Design review of a nanobody against a DUF1834 family protein

An aspartate near the end of a helix marks this site, placing a negative charge beside a loop and a largely hydrophobic helical surface. The target is a DUF1834 family protein from Hyphomicrobiales, and the binder is a 123-residue nanobody. All structures and outcomes here are model predictions, and none comes from an experiment.

Target sequence: MSHNIIISDELFSRLQARAVPLVDTIESVITRILDGDTGDKIDSTPEGYRLFDPASPPNLGHTSVLSATVDGQLLKSADTFWNSIIVAMIRVLAARGMSAKDIDATLPSNSAVGQKSGNGYKFIKEAGVSIQGLDANNAWRTIFLLSTVANISVDVKFKWQNKEGAQMPGVIGAFIIPPEQRKVA

Starting nanobody: EVQLVESGGGLVQAGGSLRLSCAASGFTFRYFGMGWYRQAPGKQRVVVASIISEEFIRYSNSVKGRFTISRDNAKNTVYLQMNSLKPEDTAVYYCAKATVRSFLSGKEEADYWGQGTQVTVSS

In silico complex, binder last:
């Protein structure tokens, strides 16, 4: 649900001055200001993050994804959600020629071969599977599993909301899983 | 065609060690869980250890601390290092392939087994 507003030329110019070209929309600038962010930072990925062990994650309740790179590809700003990372990884599997049946069998959560509607299922056309949305903690477990099984690199920056129940309110964290290097036993 | 070929079994004294290997072919090895099962005479085949990756390993209680499962995705091989062997470890040991979902569910459902390799631990 969206709303239209009318603002003065002067206010619009001030908002535009805080936008990073080709990165920000006016909506993203307003959101950043309301969240207490500053408009003079032009880094597309967060700096000053705390690096967490991917195998021993913190409680991710009340987090949001700030940026994600999957298999070396930066996800669009519209796709910065925990579940969108899973979708991106499934598309990587499909692009490598993995069948819908095998993709479905690799997933730890509720999934099905083919299109399935209702109950929070989303169909991933490129892969021929449907998956059910997960909370952040279960989503990360799935991302970590897929990363290790299929050798898919992942770089995720995320932030705990300033909210009761968040483990580390306001903290920016990261999970970084590089590609495996070939080892000779 | 899926093939699982075990090797490394034999006769060993109690307290000794053996290392089992299982060469896999006919499927994309890294996408599947692998495991070792064993069957003593007159008993059901039971899981000993299973592995998806170094981060997702399970052992039966009877072998924890003595056995180590590992896999080498470049060589399509799964291993079982068996230390501090006891006579009750005497069994035919089978390499097994299972889906990741089957492994994570805790069900002991393998898609394929090898022919097995005999391990005999003498007193």
């Amino acid at each position: 649900m969206s709303h239209n507003i009318i603002i003065s030329d002067e206010l619009f110019s001030r908002l535009q001055a805080r936008a990073v070209p080709l990165v920000d929309t006016i909506e993203s600038v307003i959101t950043r200001i309301l969240d207490g962010d500053t408009g003079d930072k032009i880094d597309s990925t967060p700096e000053g993050y705390r690096l967490f062990d991917p195998a021993s994650p913190p409680n991710l309740g009340h987090t949001s994804v700030l940026s994600a790179t999957v298999d070396g590809q930066l996800l669009k700003s519209a796709d910065t959600f925990w579940n969108s990372i899973i979708v991106a990884m499934i598309r990587v599997l499909a692009a490598r020629g993995m069948s819908a049946k095998d993709i479905d069998a690799t997933l730890p959560s509720n999934s099905a071969v083919g299109q399935k509607s209702g109950n929070g299922y989303k169909f991933i056309k490129e892969a021929g599977v449907s998956i059910q949305g997960l909370d952040a903690n279960n989503a990360w477990r799935t991302i970590f599993l897929l990363s290790t099984v299929a050798n898919i690199s992942v770089d995720v920056k995320f932030k705990w909301q300033n909210k009761e129940g968040a483990q580390m309110p306001g903290v920016i964290g990261a999970f970084i899983i590089p590609p495996e290097q070939r080892k000779v036993a | 065609e899926v093939q699982l070929v075990e090797s490394g079994g034999g006769l060993v004294q109690a307290g000794g060690s053996l290392r089992l290997s299982c060469a896999a072919s006919g499927f994309t090895f890294r996408y599947f869980g692998m495991g070792w099962y064993r069957q003593a005479p007159g008993k059901q085949r039971v899981v000993v250890a299973s592995i998806i990756s170094e981060e997702f390993i399970r052992y039966s209680n009877s072998v924890k601390g003595r056995f180590t499962i590992s896999r080498d995705n470049a060589k399509n091989t799964v291993y079982l290092q068996m230390n501090s062997l006891k006579p009750e470890d005497t069994a035919v040991y089978y390499c097994a392939k299972a889906t990741v979902r089957s492994f994570l569910s805790g069900k002991e459902e393998a898609d394929y087994w090898g022919q097995g390799t005999q391990v005999t631990v003498s007193s």

Numbering runs sequentially along each chain, without an antibody scheme, and the aspartate is target D104. All mutations are in the binder. Each mutant is made from and compared with the incumbent, the best design so far.

1. The mutations are F to M at position 56 in CDR2 and T to W at position 99 in CDR3. F56 rests on target F144 and L145, and T99 on target A105. The mutant ranks far worse and cannot be placed reliably. Lost aromatic packing or crowding by the tryptophan could be responsible.

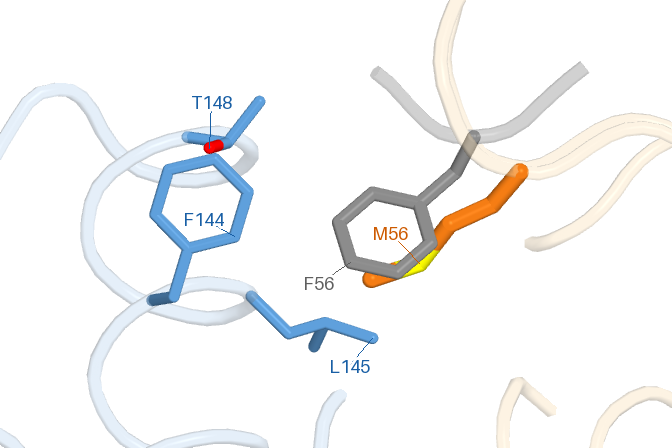
F to M at position 56 near target F144, L145 and T148, with the old side chain gray, the new one orange and target residues blue. Only one of the repeated predictions is pictured each time, with dashes for its possible hydrogen bonds; the text goes by what most predictions agree on, which may be fewer bonds.

2. F to K at position 32 in CDR1 accompanies E to W at position 55 in CDR2. F32 grazes target D102, while E55 lies against target F144. This pair ranks far worse, with no dependable pose. Lysine may disturb CDR1, or tryptophan may fit poorly beside target F144.

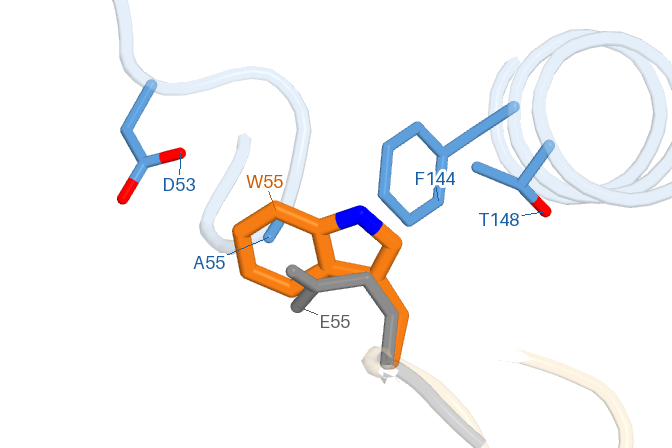
E to W at position 55, overlaid on the earlier pose near target A55, F144 and T148.

3. CDR3 takes R to K at position 101, S to N at 102 and L to F at 104. R101 forms a salt bridge with target D104 and hydrogen bonds to target S111 and nearby backbone. S102 has no lasting contact, and L104 touches target P108. The mutant ranks far better and becomes the incumbent. K101 keeps those bonds and adds one to the backbone of target S109, N102 stays free, and F104 spans target P108 and L145. Both the compact ammonium group and the broader ring plausibly help, though neither is tested alone.

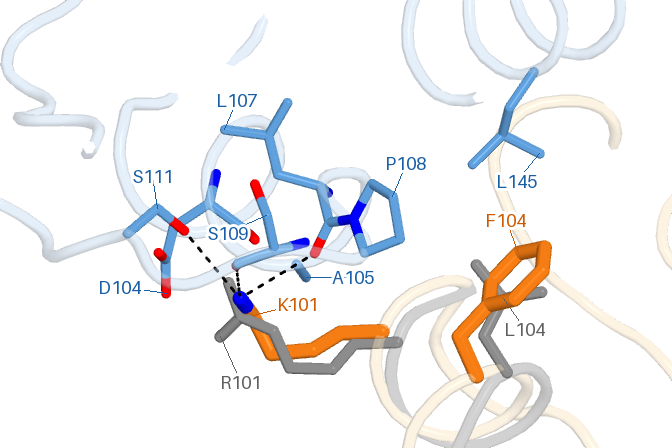
R to K at position 101 and L to F at 104, with target D104, P108, S109, S111 and L145.

4. This mutant combines S to A at position 53, V to I at 100 and F to W at 103. S53 grazes target T148, V100 bonds to target A105 through the backbone and contacts target T106 and L145, and F103 has no stable partner. It ranks worse. A53 settles on target T148, I100 adds target P108 and W103 brushes the surface, but the backbone bonds to target A105 disappear, as does E55's contact with target F144. Those losses may outweigh the added packing.

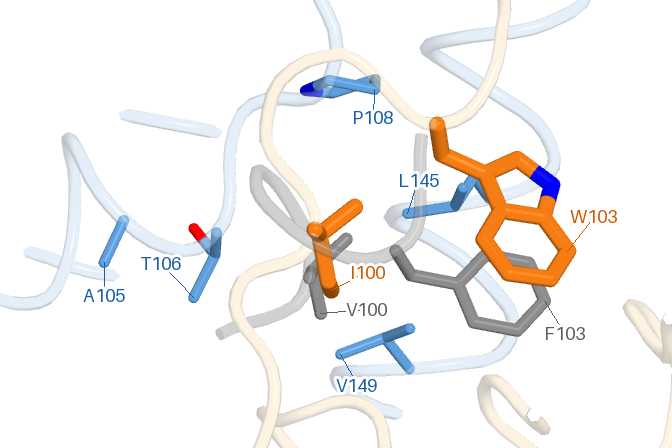
V to I at position 100 and F to W at 103, with target A105, T106, P108 and L145.

5. F to W at position 103 and E to N at 109 replace two CDR3 residues without steady target contacts. Ranking better, this mutant becomes the incumbent. Neither new residue engages the target. Elsewhere, binder Y31 gains a hydrogen bond to target R96, and K101 loses one to the backbone of target L107. The contacts do not clearly explain the gain.

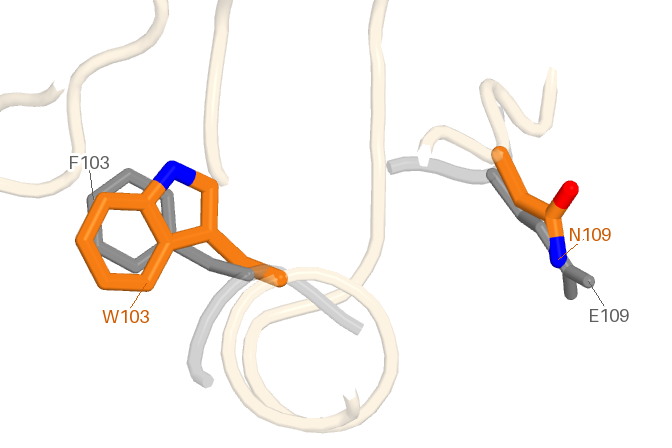
F to W at position 103 and E to N at 109, with no target residue near enough to draw.

6. R to M at position 30 comes with I to L at 52. R30 hydrogen-bonds to the backbone of target T148 and V149 and pairs with target E180, while I52 touches target L145. The result ranks far worse. L52 keeps its contact, but M30 merely rests on target A150, and binder Y31 loses target R96 and V149. The likely cost is arginine's polar network, which methionine cannot reproduce.

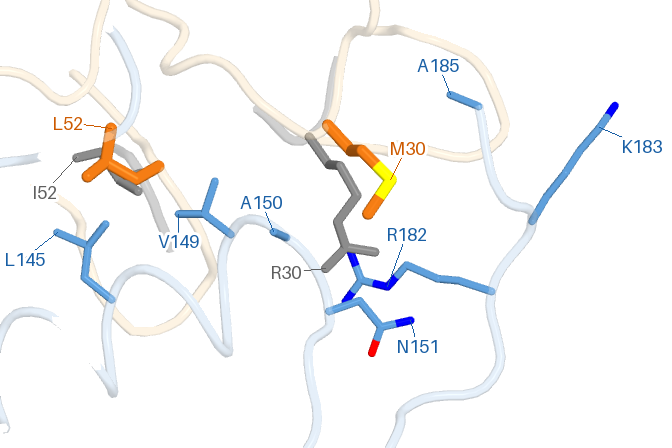
R to M at position 30 and I to L at 52, with target L145, V149, A150 and N151.

7. The mutations are F to V at position 56 and F to W at 104. F56 covers target F144 and L145, and F104 covers target P108 and L145. The mutant ranks far worse. W104 keeps both partners and adds target R141, but V56 only skims target F144, and binder Y31 loses its hydrogen bond. Valine is probably too small for this hydrophobic patch.

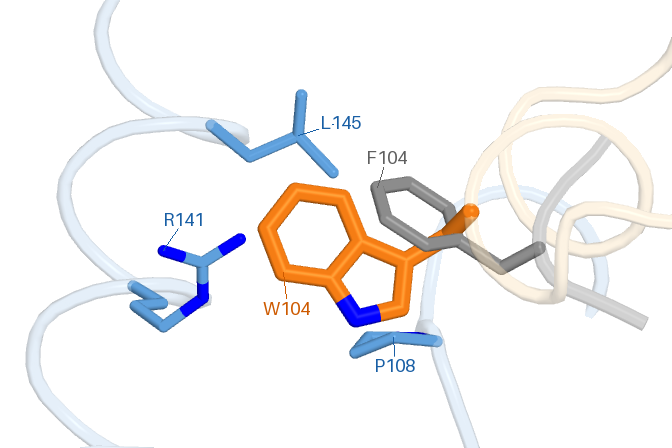
F to W at position 104, with target P108, R141 and L145.

8. E to V at position 55 is paired with K to W at 101. E55 touches target F144, while K101 bonds to target D104, A105 and S111. The pair ranks far worse, and no convincing complex emerges. Tryptophan cannot supply the salt bridge, a likely cause, although V55 may contribute.

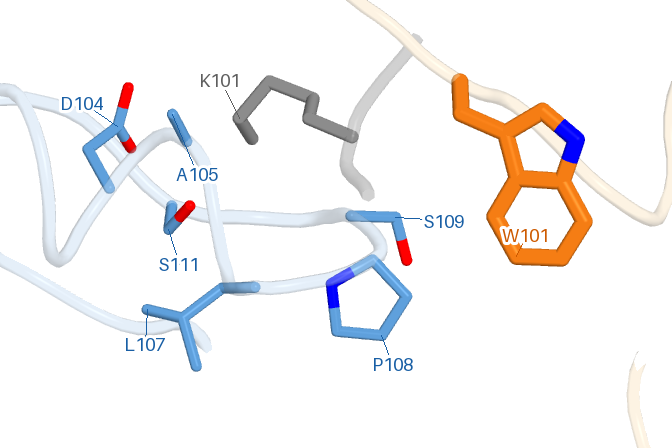
K to W at position 101, overlaid on the earlier pose near target D104, A105 and S111.

9. This mutant carries R to K at position 30, Y to F at 31 and F to I at 104. R30 bonds to target T148, V149 and E180. Y31 bonds to target R96 and lies on target M98, V149 and A150, while F104 meets target P108 and L145. It ranks far worse, leaving the pose uncertain. Chemically similar replacements may still cost too much when a guanidinium group, a hydroxyl and a ring go together.

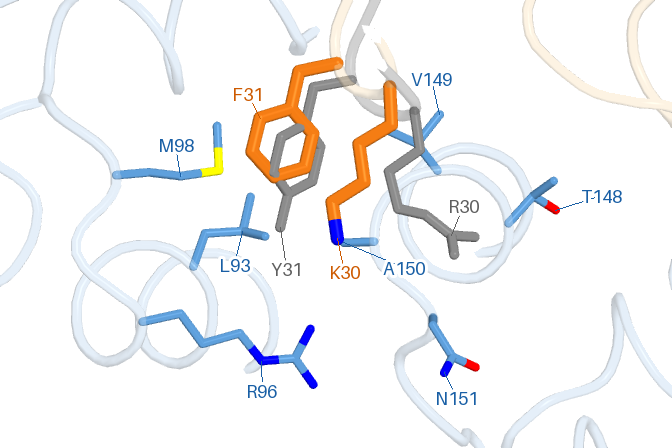
Y to F at position 31 and R to K at 30, with target R96, M98, T148 and V149.

10. CDR3 receives T to L at position 99, K to L at 101 and F to W at 104. The old residues respectively touch target A105, pair with target D104, and span target P108 and L145. The design ranks far worse and has no reliable placement. Leucine is probably a poor match for the polar groups surrounding position 101.

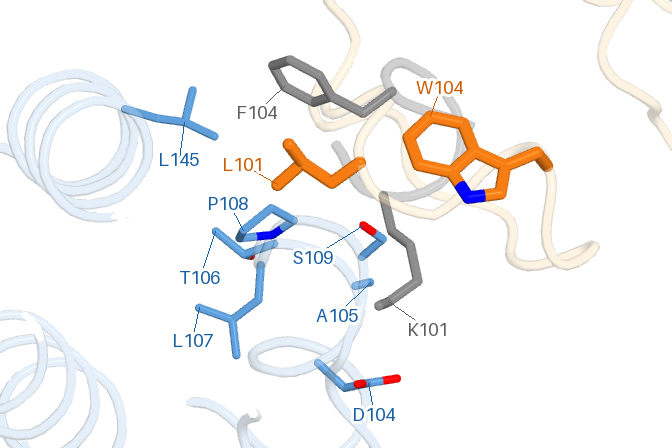
K to L at position 101 and F to W at 104, with target D104, P108 and L145.

11. The mutations are S to A at position 53, F to Y at 56 and K to R at 101. S53 brushes target T148, F56 contacts target F144 and L145, and K101 engages target D104, A105 and S111. Together they rank far worse. A53 makes only glancing contacts, and Y56 keeps both partners. R101 retains the salt bridge but loses lysine's packing and the backbone bond to target A105, suggesting that fit matters alongside charge.

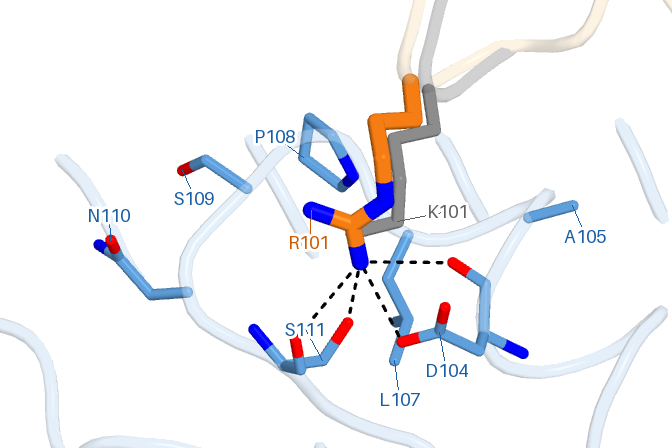
K to R at position 101, with target D104, A105, S109 and S111.

12. T to W at position 99 joins K to W at 101. Both old residues contact target A105, and K101 also bonds to target D104 and S111. This mutant ranks far worse, without a trustworthy pose. Two bulky rings may crowd the helix end while leaving the aspartate unpaired.

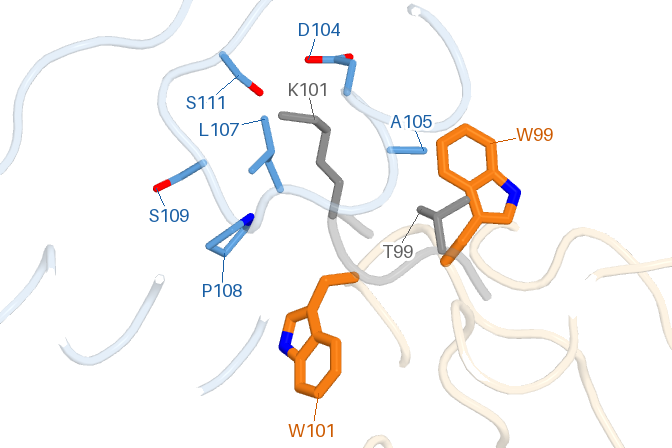
K to W at position 101 and T to W at 99, overlaid on the earlier pose near target D104, A105 and S111.

13. Y to F at position 31 accompanies K to A at 101. Y31 hydrogen-bonds to target R96, and K101 pairs with target D104. The combination ranks far worse, and its placement is unresolved. Neither new side chain can form those bonds, so either loss could matter.

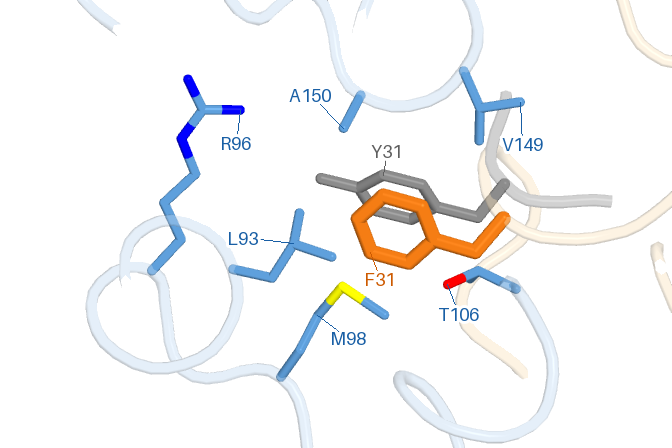
Y to F at position 31, with target R96, M98, V149 and A150.

14. CDR1 takes R to L at position 30 and Y to W at 31. R30 engages target T148, V149 and E180, and Y31 meets target R96, M98, V149 and A150. The mutant ranks far worse. L30 retains only packing on target V149, and W31 on target M98. Hydrophobic contact apparently cannot replace this loop's polar bonds.

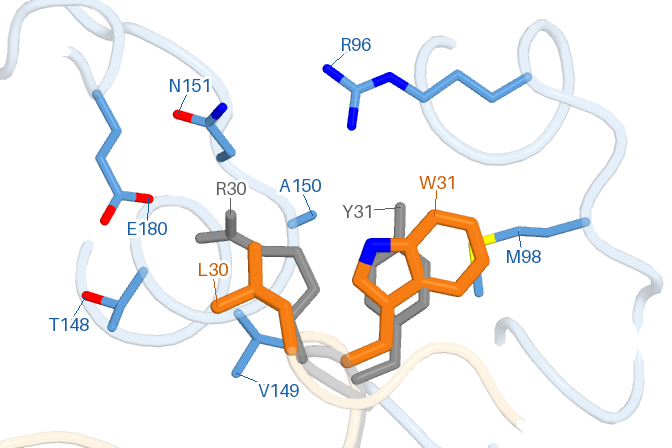
Y to W at position 31 and R to L at 30, with target R96, M98, V149 and E180.

15. This mutant has T to M at position 99, V to L at 100 and F to V at 104. T99 touches target A105, V100 meets target A105, T106 and L145, and F104 spans target P108 and L145. It ranks far worse. M99 keeps its contact, but L100 and V104 both leave target L145, and both backbone bonds to target A105 vanish. The altered shapes probably unseat CDR3.

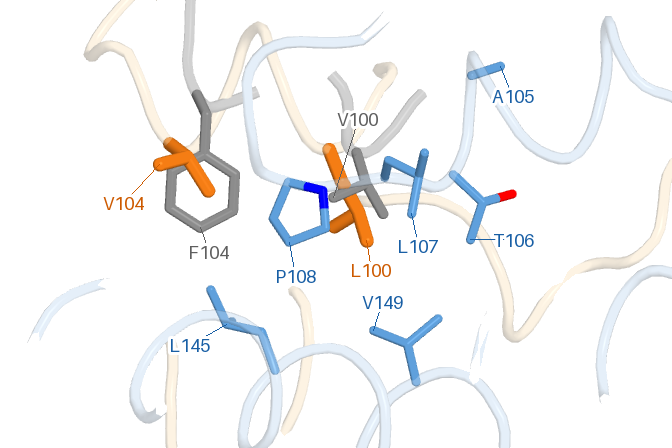
V to L at position 100 and F to V at 104, with target T106, P108, L145 and V149.

16. T to D at position 99 comes with V to I at 100. T99 rests on target A105, while V100 bonds to that residue's backbone and touches target T106 and L145. The pair ranks worse. Those contacts persist and I100 adds target V149, but binder Y31 loses its bond to target R96. Placing a carboxylate near target D104 may be unfavorable.

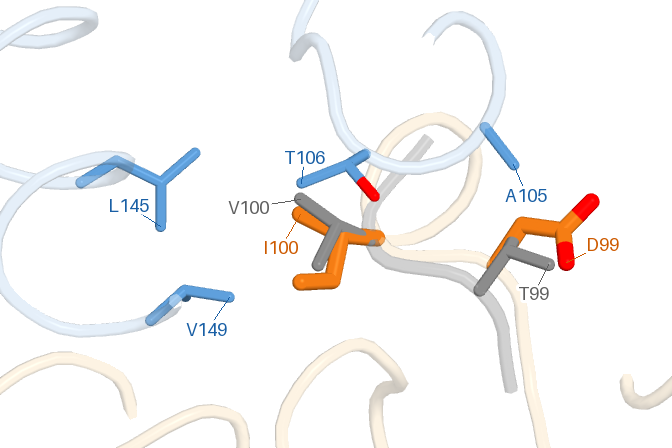
V to I at position 100 and T to D at 99, with target A105, T106, L145 and V149.

17. F to W at position 56 comes with V to I at 100. F56 lies on target F144 and L145, and V100 meets target A105, T106 and L145. This mutant ranks better and becomes the incumbent. W56 contacts only target L145, while I100 adds target P108 and V149. Binder N102 and F104 gain backbone bonds to target L107 and P108, respectively. Fuller packing may settle CDR3 along the target loop, but I100 also appears in two worse mutants, so the credit belongs to the pair.

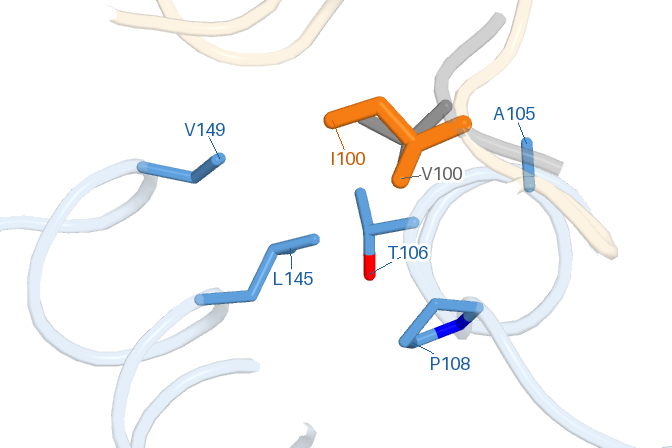
V to I at position 100, with target A105, T106, P108, L145 and V149.

18. The mutations are N to F at position 102 and F to K at 104. N102 bonds to the backbone of target L107, while F104 bonds to that of target P108 and nestles among target P108, R141, T142 and L145. The mutant ranks far worse, with no dependable pose. Lysine probably sacrifices ring packing and brings like charge toward target R141, though F102 may also interfere.

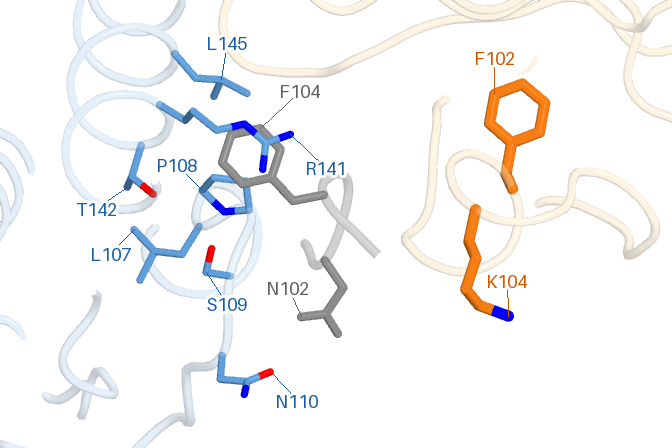
F to K at position 104 and N to F at 102, overlaid on the earlier pose near target L107, P108, R141 and L145.

The best design is mutant 17, which ranks far better than the start and has a confidently predicted interface. It carries K101, N102 and F104 from mutant 3, W103 and N109 from mutant 5, and its own W56 and I100.

Final nanobody: EVQLVESGGGLVQAGGSLRLSCAASGFTFRYFGMGWYRQAPGKQRVVVASIISEEWIRYSNSVKGRFTISRDNAKNTVYLQMNSLKPEDTAVYYCAKATIKNWFSGKENADYWGQGTQVTVSS

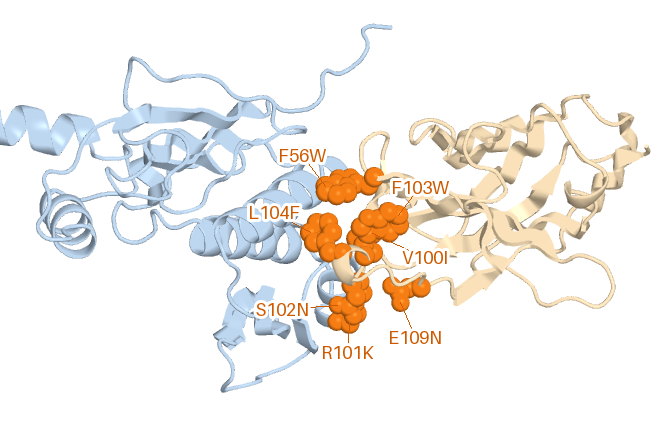
The whole final complex, with the target pale blue, the binder pale orange and side chains that differ from the start as orange spheres.

The predictions favor a CDR3 whose backbone, from positions 100 to 104, hydrogen-bonds along target A105, L107 and P108, with lysine at 101 meeting target D104 and S111. Around target L145 they favor isoleucine at binder position 100 together with tryptophan at 56, plus phenylalanine at 104. In CDR1 they favor R30 for target E180 and the backbone at the helix end, and Y31 for target R96 and the neighboring hydrophobic surface.

Most mutations are seen only in combination, so the cautions are inferences. The predictions disfavor replacing binder R30, Y31 or K101, even with similar residues, losing the aromatic rings at 56 or 104, putting hydrophobic residues at 55, and adding bulk or negative charge at 99.